User: The target is the DUF5340 domain-containing protein from Acaryochloridaceae.

Target sequence: MGIVPLPSHVHYKVLLQILERQTLPSLNPMSGEYAQAQQVVVSLRKALAHQKNLEDQCHRLERRVEHRWFLNDAPTPEQPN

Starting nanobody, numbered sequentially along the chain: QVQLQESGGGLVQAGGSLRLSCAASGRTDSLNVMGWFRQAPGKEREFVAAVWWANGNTYNADSVKGRFTISRDNAKNTVSLQMNSLKPEDTAVYYCAASKNGSPRESAADYWGQGTQVTVSS

Model: Every structure and outcome here is a prediction, and none comes from measurement.

User: The first trial changes the binder's N to H at position 55, in CDR2, and R to Y at position 105, in CDR3. What happens?

Model: Predicted affinity falls. Neither the starting design nor the variant can be placed reliably on the target, so contacts cannot explain why. The start remains the incumbent.

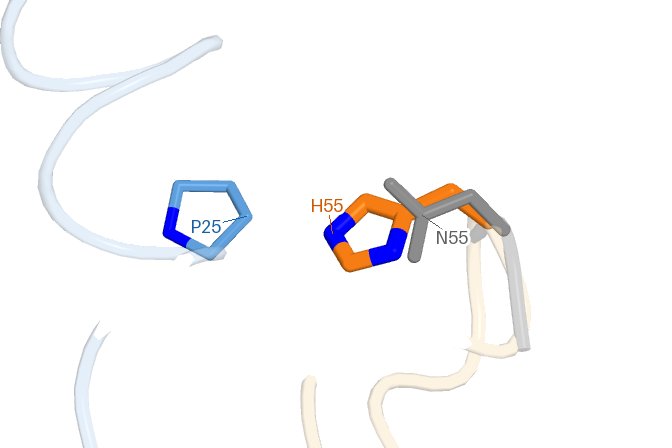
N to H at position 55 near target P25, with the old binder laid onto the new pose (old side chain gray, new orange, target residues blue). The close-ups each come from a single predicted structure, whose polar contacts are dashed; the discussion ignores those that don't recur across predictions.

User: What about N to W at position 101, in CDR3?

Model: That is computed to be unfavorable and is dropped. A small polar side chain becomes a bulky aromatic one, but the binding mode is uncertain with either, leaving the cause unclear.

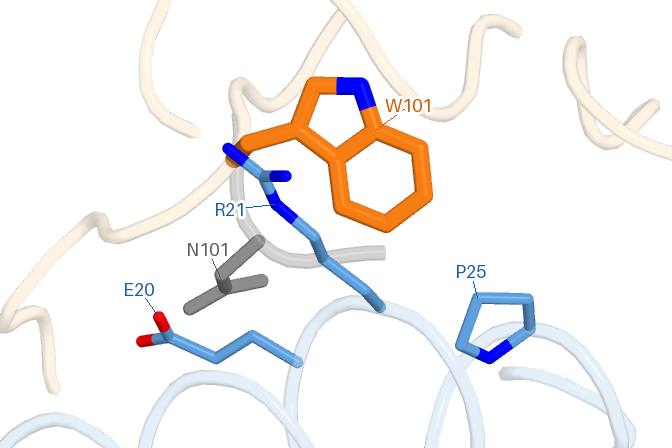
N to W at position 101 near target E20, R21 and P25, with the old binder laid onto the new pose.

User: And N to S at position 101?

Model: Predicted affinity rises, making this the incumbent. A defined pose now emerges, with S101 grazing target Q39. So light a contact explains little, but since serine helps where tryptophan hurts, the loop may need a small residue here.

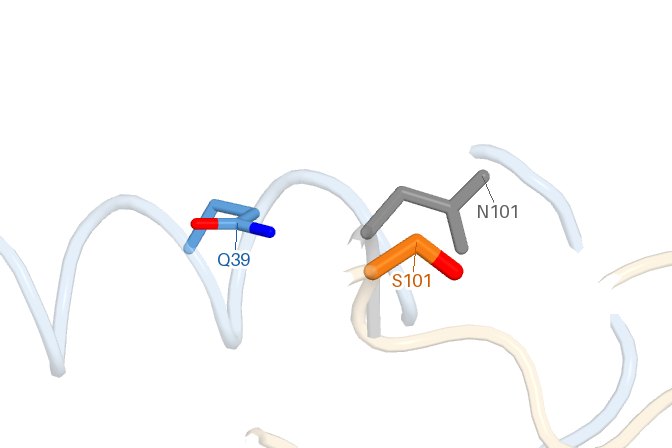
N to S at position 101, with target Q39.

User: Next door in CDR3, how does K to N at position 100 fare?

Model: Predicted affinity is essentially unchanged, and the incumbent keeps K100. Both residues hydrogen bond to target Q39 through the backbone, which probably explains why the lysine's length and charge matter little.

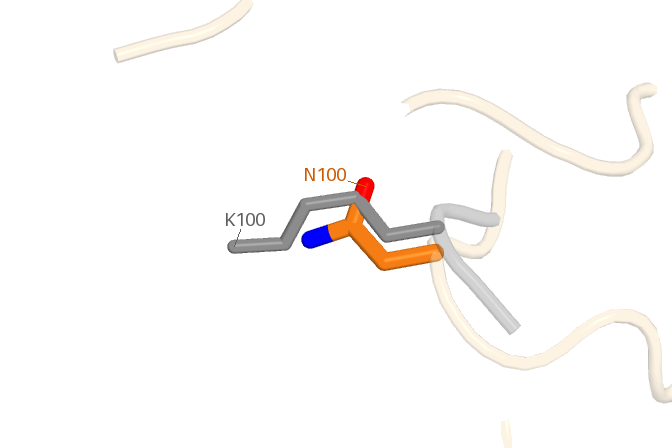
K to N at position 100, with no target residue close enough to draw.

User: Take Y to E at position 59, in CDR2, with S to D at position 101.

Model: The pair is computed to be strongly unfavorable and is discarded. Y59 lies against target P29 and M30, and S101 brushes Q39, whereas the variant has no dependable pose. A carboxylate may suit that nonpolar target loop poorly, though either substitution could be responsible.

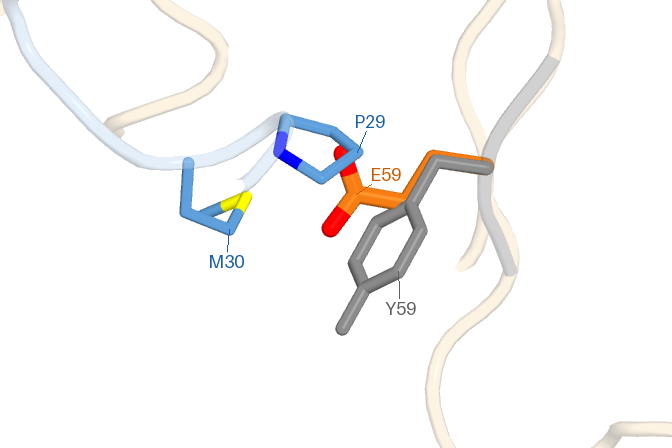
Y to E at position 59 by target P29 and M30, with the variant laid onto the earlier design's pose.

User: What comes of N to V at position 32, in CDR1, and A to V at position 54, in CDR2?

Model: Predicted affinity rises, and both join the incumbent. A54 makes a backbone hydrogen bond to target R45, while V54 instead nestles against V41, V42 and R45. N32 skims target Q38, Q39 and V42, and V32 keeps only the light contact with Q39 and V42. Binder S101 also gains a backbone hydrogen bond to Q39. Covering the helix's valines with nonpolar side chains plausibly helps, but the credit belongs to the pair.

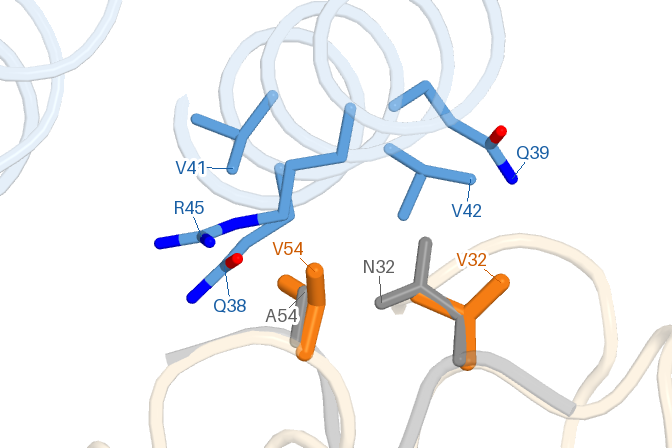
A to V at position 54 and N to V at position 32, with target Q38, Q39, V41, V42 and R45.

User: How about V to M at position 32, S to W at position 101 and R to F at position 105?

Model: Predicted affinity falls steeply, so none is kept. In the incumbent, V32 grazes target Q39 and V42, S101 bonds to Q39, and R105 rests on M30. The variant loses its defined pose. Crowding near Q39 would fit the earlier tryptophan result, but the substitutions cannot be separated.

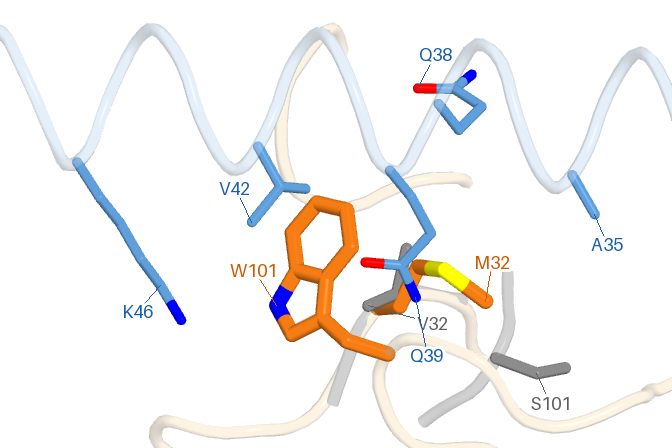
S to W at position 101 and V to M at position 32 by target A35, Q38, Q39, V42 and K46, with the variant laid onto the earlier design's pose.

User: And Y to H at position 59, with P to V at position 104 in CDR3?

Model: These are computed to be unfavorable, and the incumbent stands. H59 still meets target P29 and M30 as tyrosine does, and V104 meets M30 as proline does, so the contacts do not explain the loss. Histidine's smaller, more polar ring or the loss of proline's rigidity might.

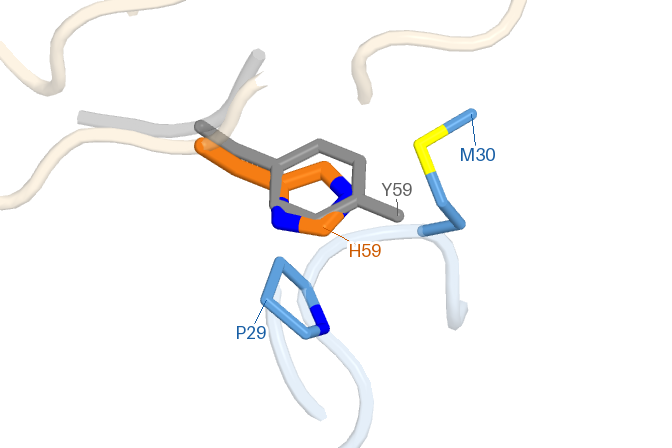
Y to H at position 59, with target P29 and M30.

User: What follows from D to S at position 29, in CDR1, and Y to R at position 59?

Model: There is a large fall in predicted affinity, and both are dropped. Binder D29 only just reaches target K46, and Y59 covers target P29 and M30, while the variant cannot be placed with confidence. Every replacement of Y59 so far accompanies a loss, suggesting that tyrosine suits this loop, though each comes with another substitution.

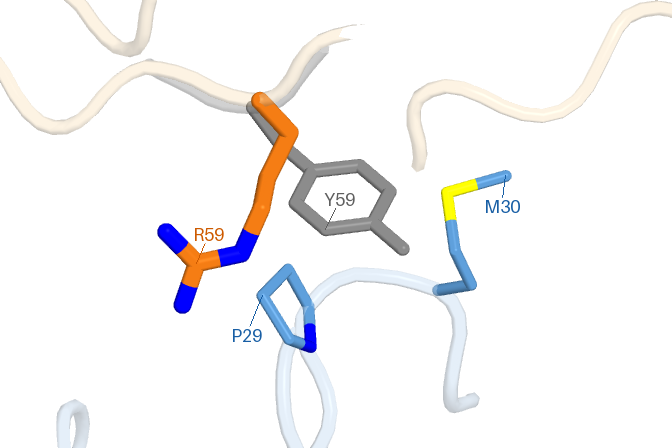
Y to R at position 59, with target P29 and M30.

User: What does M to S at position 34, in the binder's CDR1, do?

Model: It is computed to be favorable and enters the incumbent. Neither residue contacts the target consistently, but binder V54 gains a backbone hydrogen bond to target R45. The effect is presumably indirect, perhaps through how the binder's loops settle.

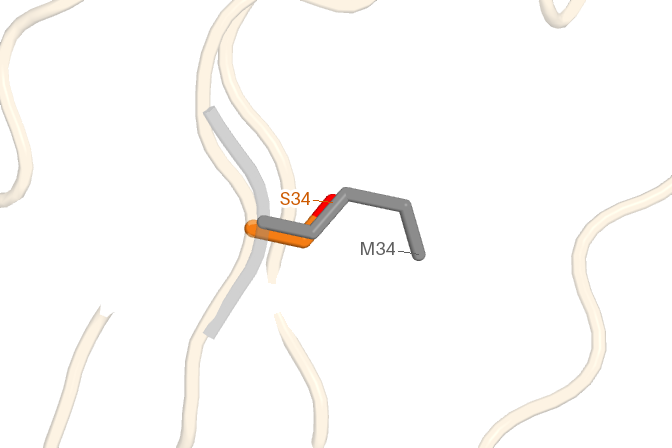
M to S at position 34, with no target residue close enough to draw.

User: Consider N to L at position 55 and N to Q at position 57, both in CDR2, plus S to E at position 107 in CDR3.

Model: Predicted affinity rises sharply, and all three are carried forward. N55 hydrogen bonds to target Q38, whereas L55 packs against E20 and V41. Position 57 switches its hydrogen bond from target Y34 to Q38, and position 107 has no lasting contact either way. The gain comes despite binder W52 leaving target P29, V54 losing its backbone bond to R45, and R105 losing its bond to the M30 backbone. Leucine may bury nonpolar surface while the longer glutamine takes over Q38, though this trial isolates neither.

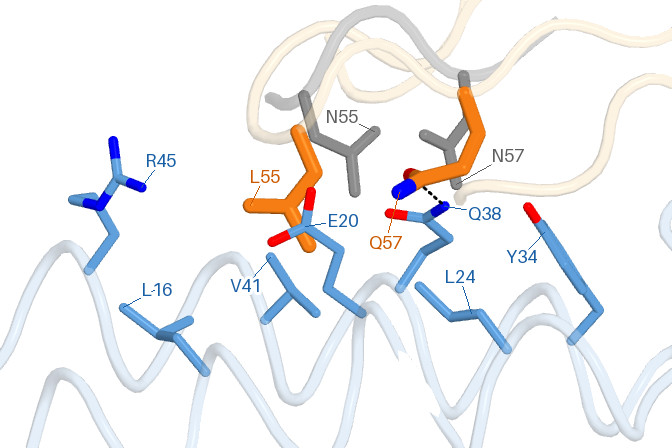
N to L at position 55 and N to Q at position 57, with target L16, E20, L24, Y34, Q38, V41 and R45.

User: What about W to Y at position 52, in CDR2?

Model: This substitution is computed to be highly unfavorable, so W52 stays. Tryptophan lies against target Y34 and Q38, and with tyrosine no reliable pose remains. The broad indole probably provides coverage that a single ring cannot.

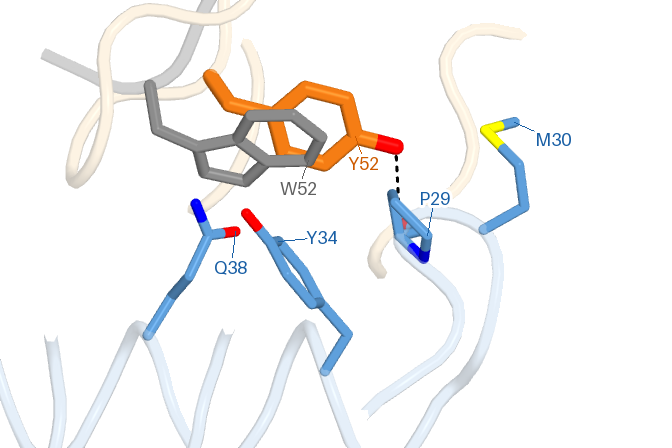
W to Y at position 52, with target P29, M30, Y34 and Q38.

User: And L to I at position 55?

Model: Predicted affinity falls a long way, and the incumbent keeps leucine. I55 retains target E20 but loses V41. Binder Q57 also loses its hydrogen bond to Q38, although W52 regains target P29. The two side chains are isomers, so shape seems decisive: branching nearer the backbone may keep isoleucine from fitting against V41.

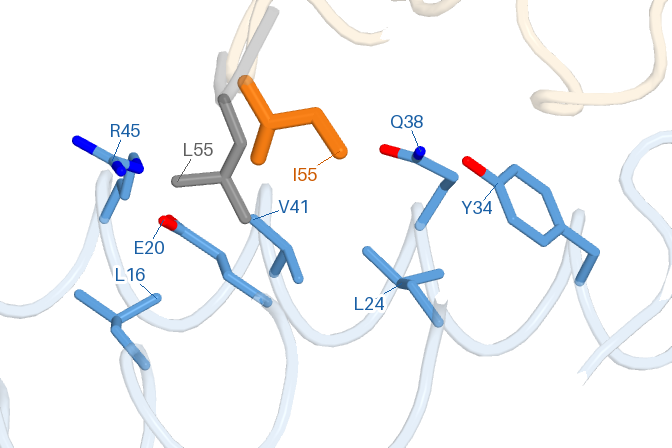
L to I at position 55, with target L16, E20, L24, Y34, Q38, V41 and R45.

User: Suppose W to Y at position 52 comes with L to M at position 55.

Model: Together they are computed to be very unfavorable and are set aside. The packing of W52 on target Y34 and Q38, and of L55 on E20 and V41, gives way to an uncertain pose. Y52 does that alone, so all this shows of methionine is that it offers no rescue.

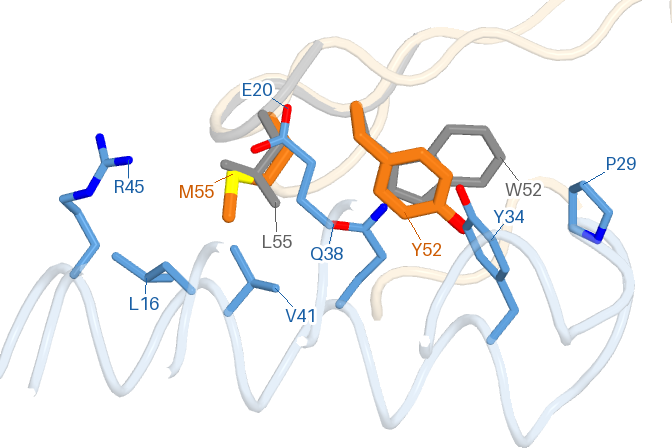
L to M at position 55 and W to Y at position 52 by target L16, E20, P29, Y34, Q38, V41 and R45, with the variant laid onto the earlier design's pose.

User: How do W to F at position 52 and L to D at position 55 compare?

Model: Predicted affinity falls heavily, leaving the incumbent in place. The same W52 and L55 contacts are at stake, and again no trustworthy pose results. Phenylalanine is smaller than tryptophan, and aspartate could put negative charge beside target E20, so either may contribute.

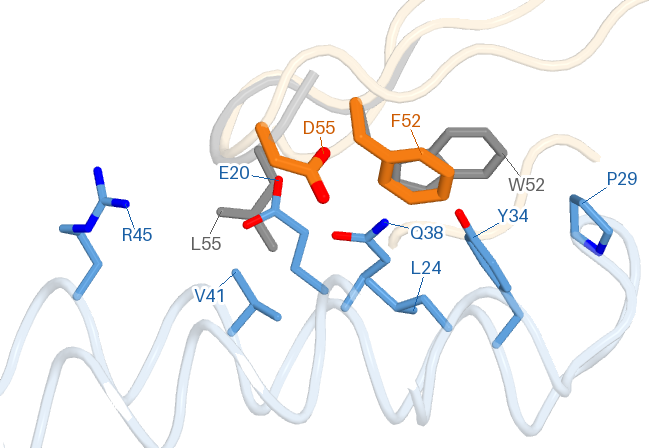
L to D at position 55 and W to F at position 52 by target E20, L24, P29, Y34, Q38, V41 and R45, with the variant laid onto the earlier design's pose.

User: What about V to Y at position 54, L to I at position 55 and R to T at position 105?

Model: The set is computed to be strongly unfavorable and is not kept. Y54 holds target V42 and R45 but loses V41, and I55 trades V41 for Q38 while keeping E20. T105, like R105, merely skims M30. Binder W52 again picks up P29, and Q57 loses its bond to Q38. Uncovering V41 is a plausible cause, but I55 alone brings a large loss, so the other substitutions cannot be judged.

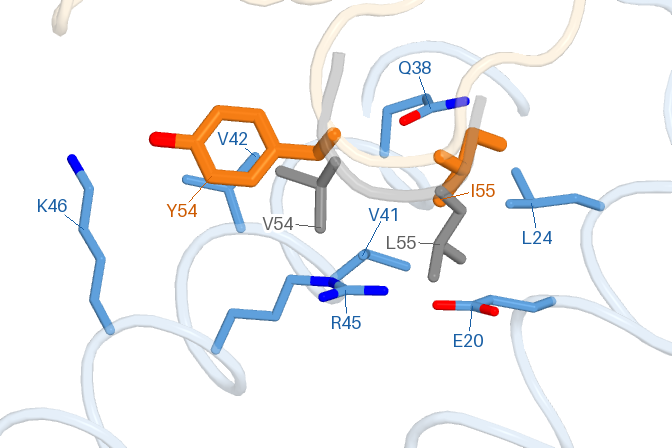
L to I at position 55 and V to Y at position 54, with target E20, L24, Q38, V41, V42, R45 and K46.

User: Which design is best overall?

Model: It is the incumbent from the eleventh trial, which differs from the start by V32, S34, V54, L55, Q57, S101 and E107. Its predicted affinity is far higher, and its interface is modelled with confidence.

Final sequence: QVQLQESGGGLVQAGGSLRLSCAASGRTDSLVVSGWFRQAPGKEREFVAAVWWVLGQTYNADSVKGRFTISRDNAKNTVSLQMNSLKPEDTAVYYCAASKSGSPREEAADYWGQGTQVTVSS

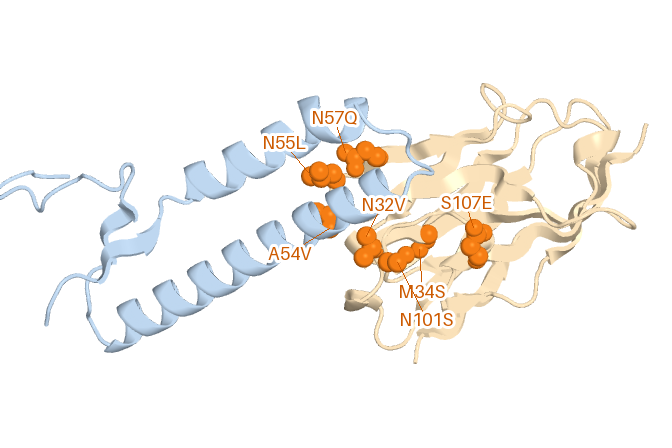
The final complex, with the target pale blue, the binder pale orange and side chains that differ from the start as orange spheres.

User: What does this target want from a binder?

Model: The predictions favor a closely fitted, largely nonpolar CDR2. Binder W52 supplies a broad ring against target Y34 and Q38, compact V54 covers V41, V42 and R45, and L55 fits against E20 and V41. The amide of Q57 hydrogen bonds to Q38, and V32 in CDR1 adds packing on V42. On the target's loop, the binder's aromatic Y59 covers P29 and M30, with P104 also on M30.

Binder K100 and S101 hold target Q39 through their backbones. Position 100 tolerates asparagine, while position 101 does best with small serine. Serine is also preferred to methionine at binder position 34, apparently indirectly.

The predictions argue most clearly against tyrosine at 52, isoleucine at 55 and tryptophan at 101. Charged or more polar residues at 59, and aspartate at 55, also look risky, though they appear only alongside other substitutions.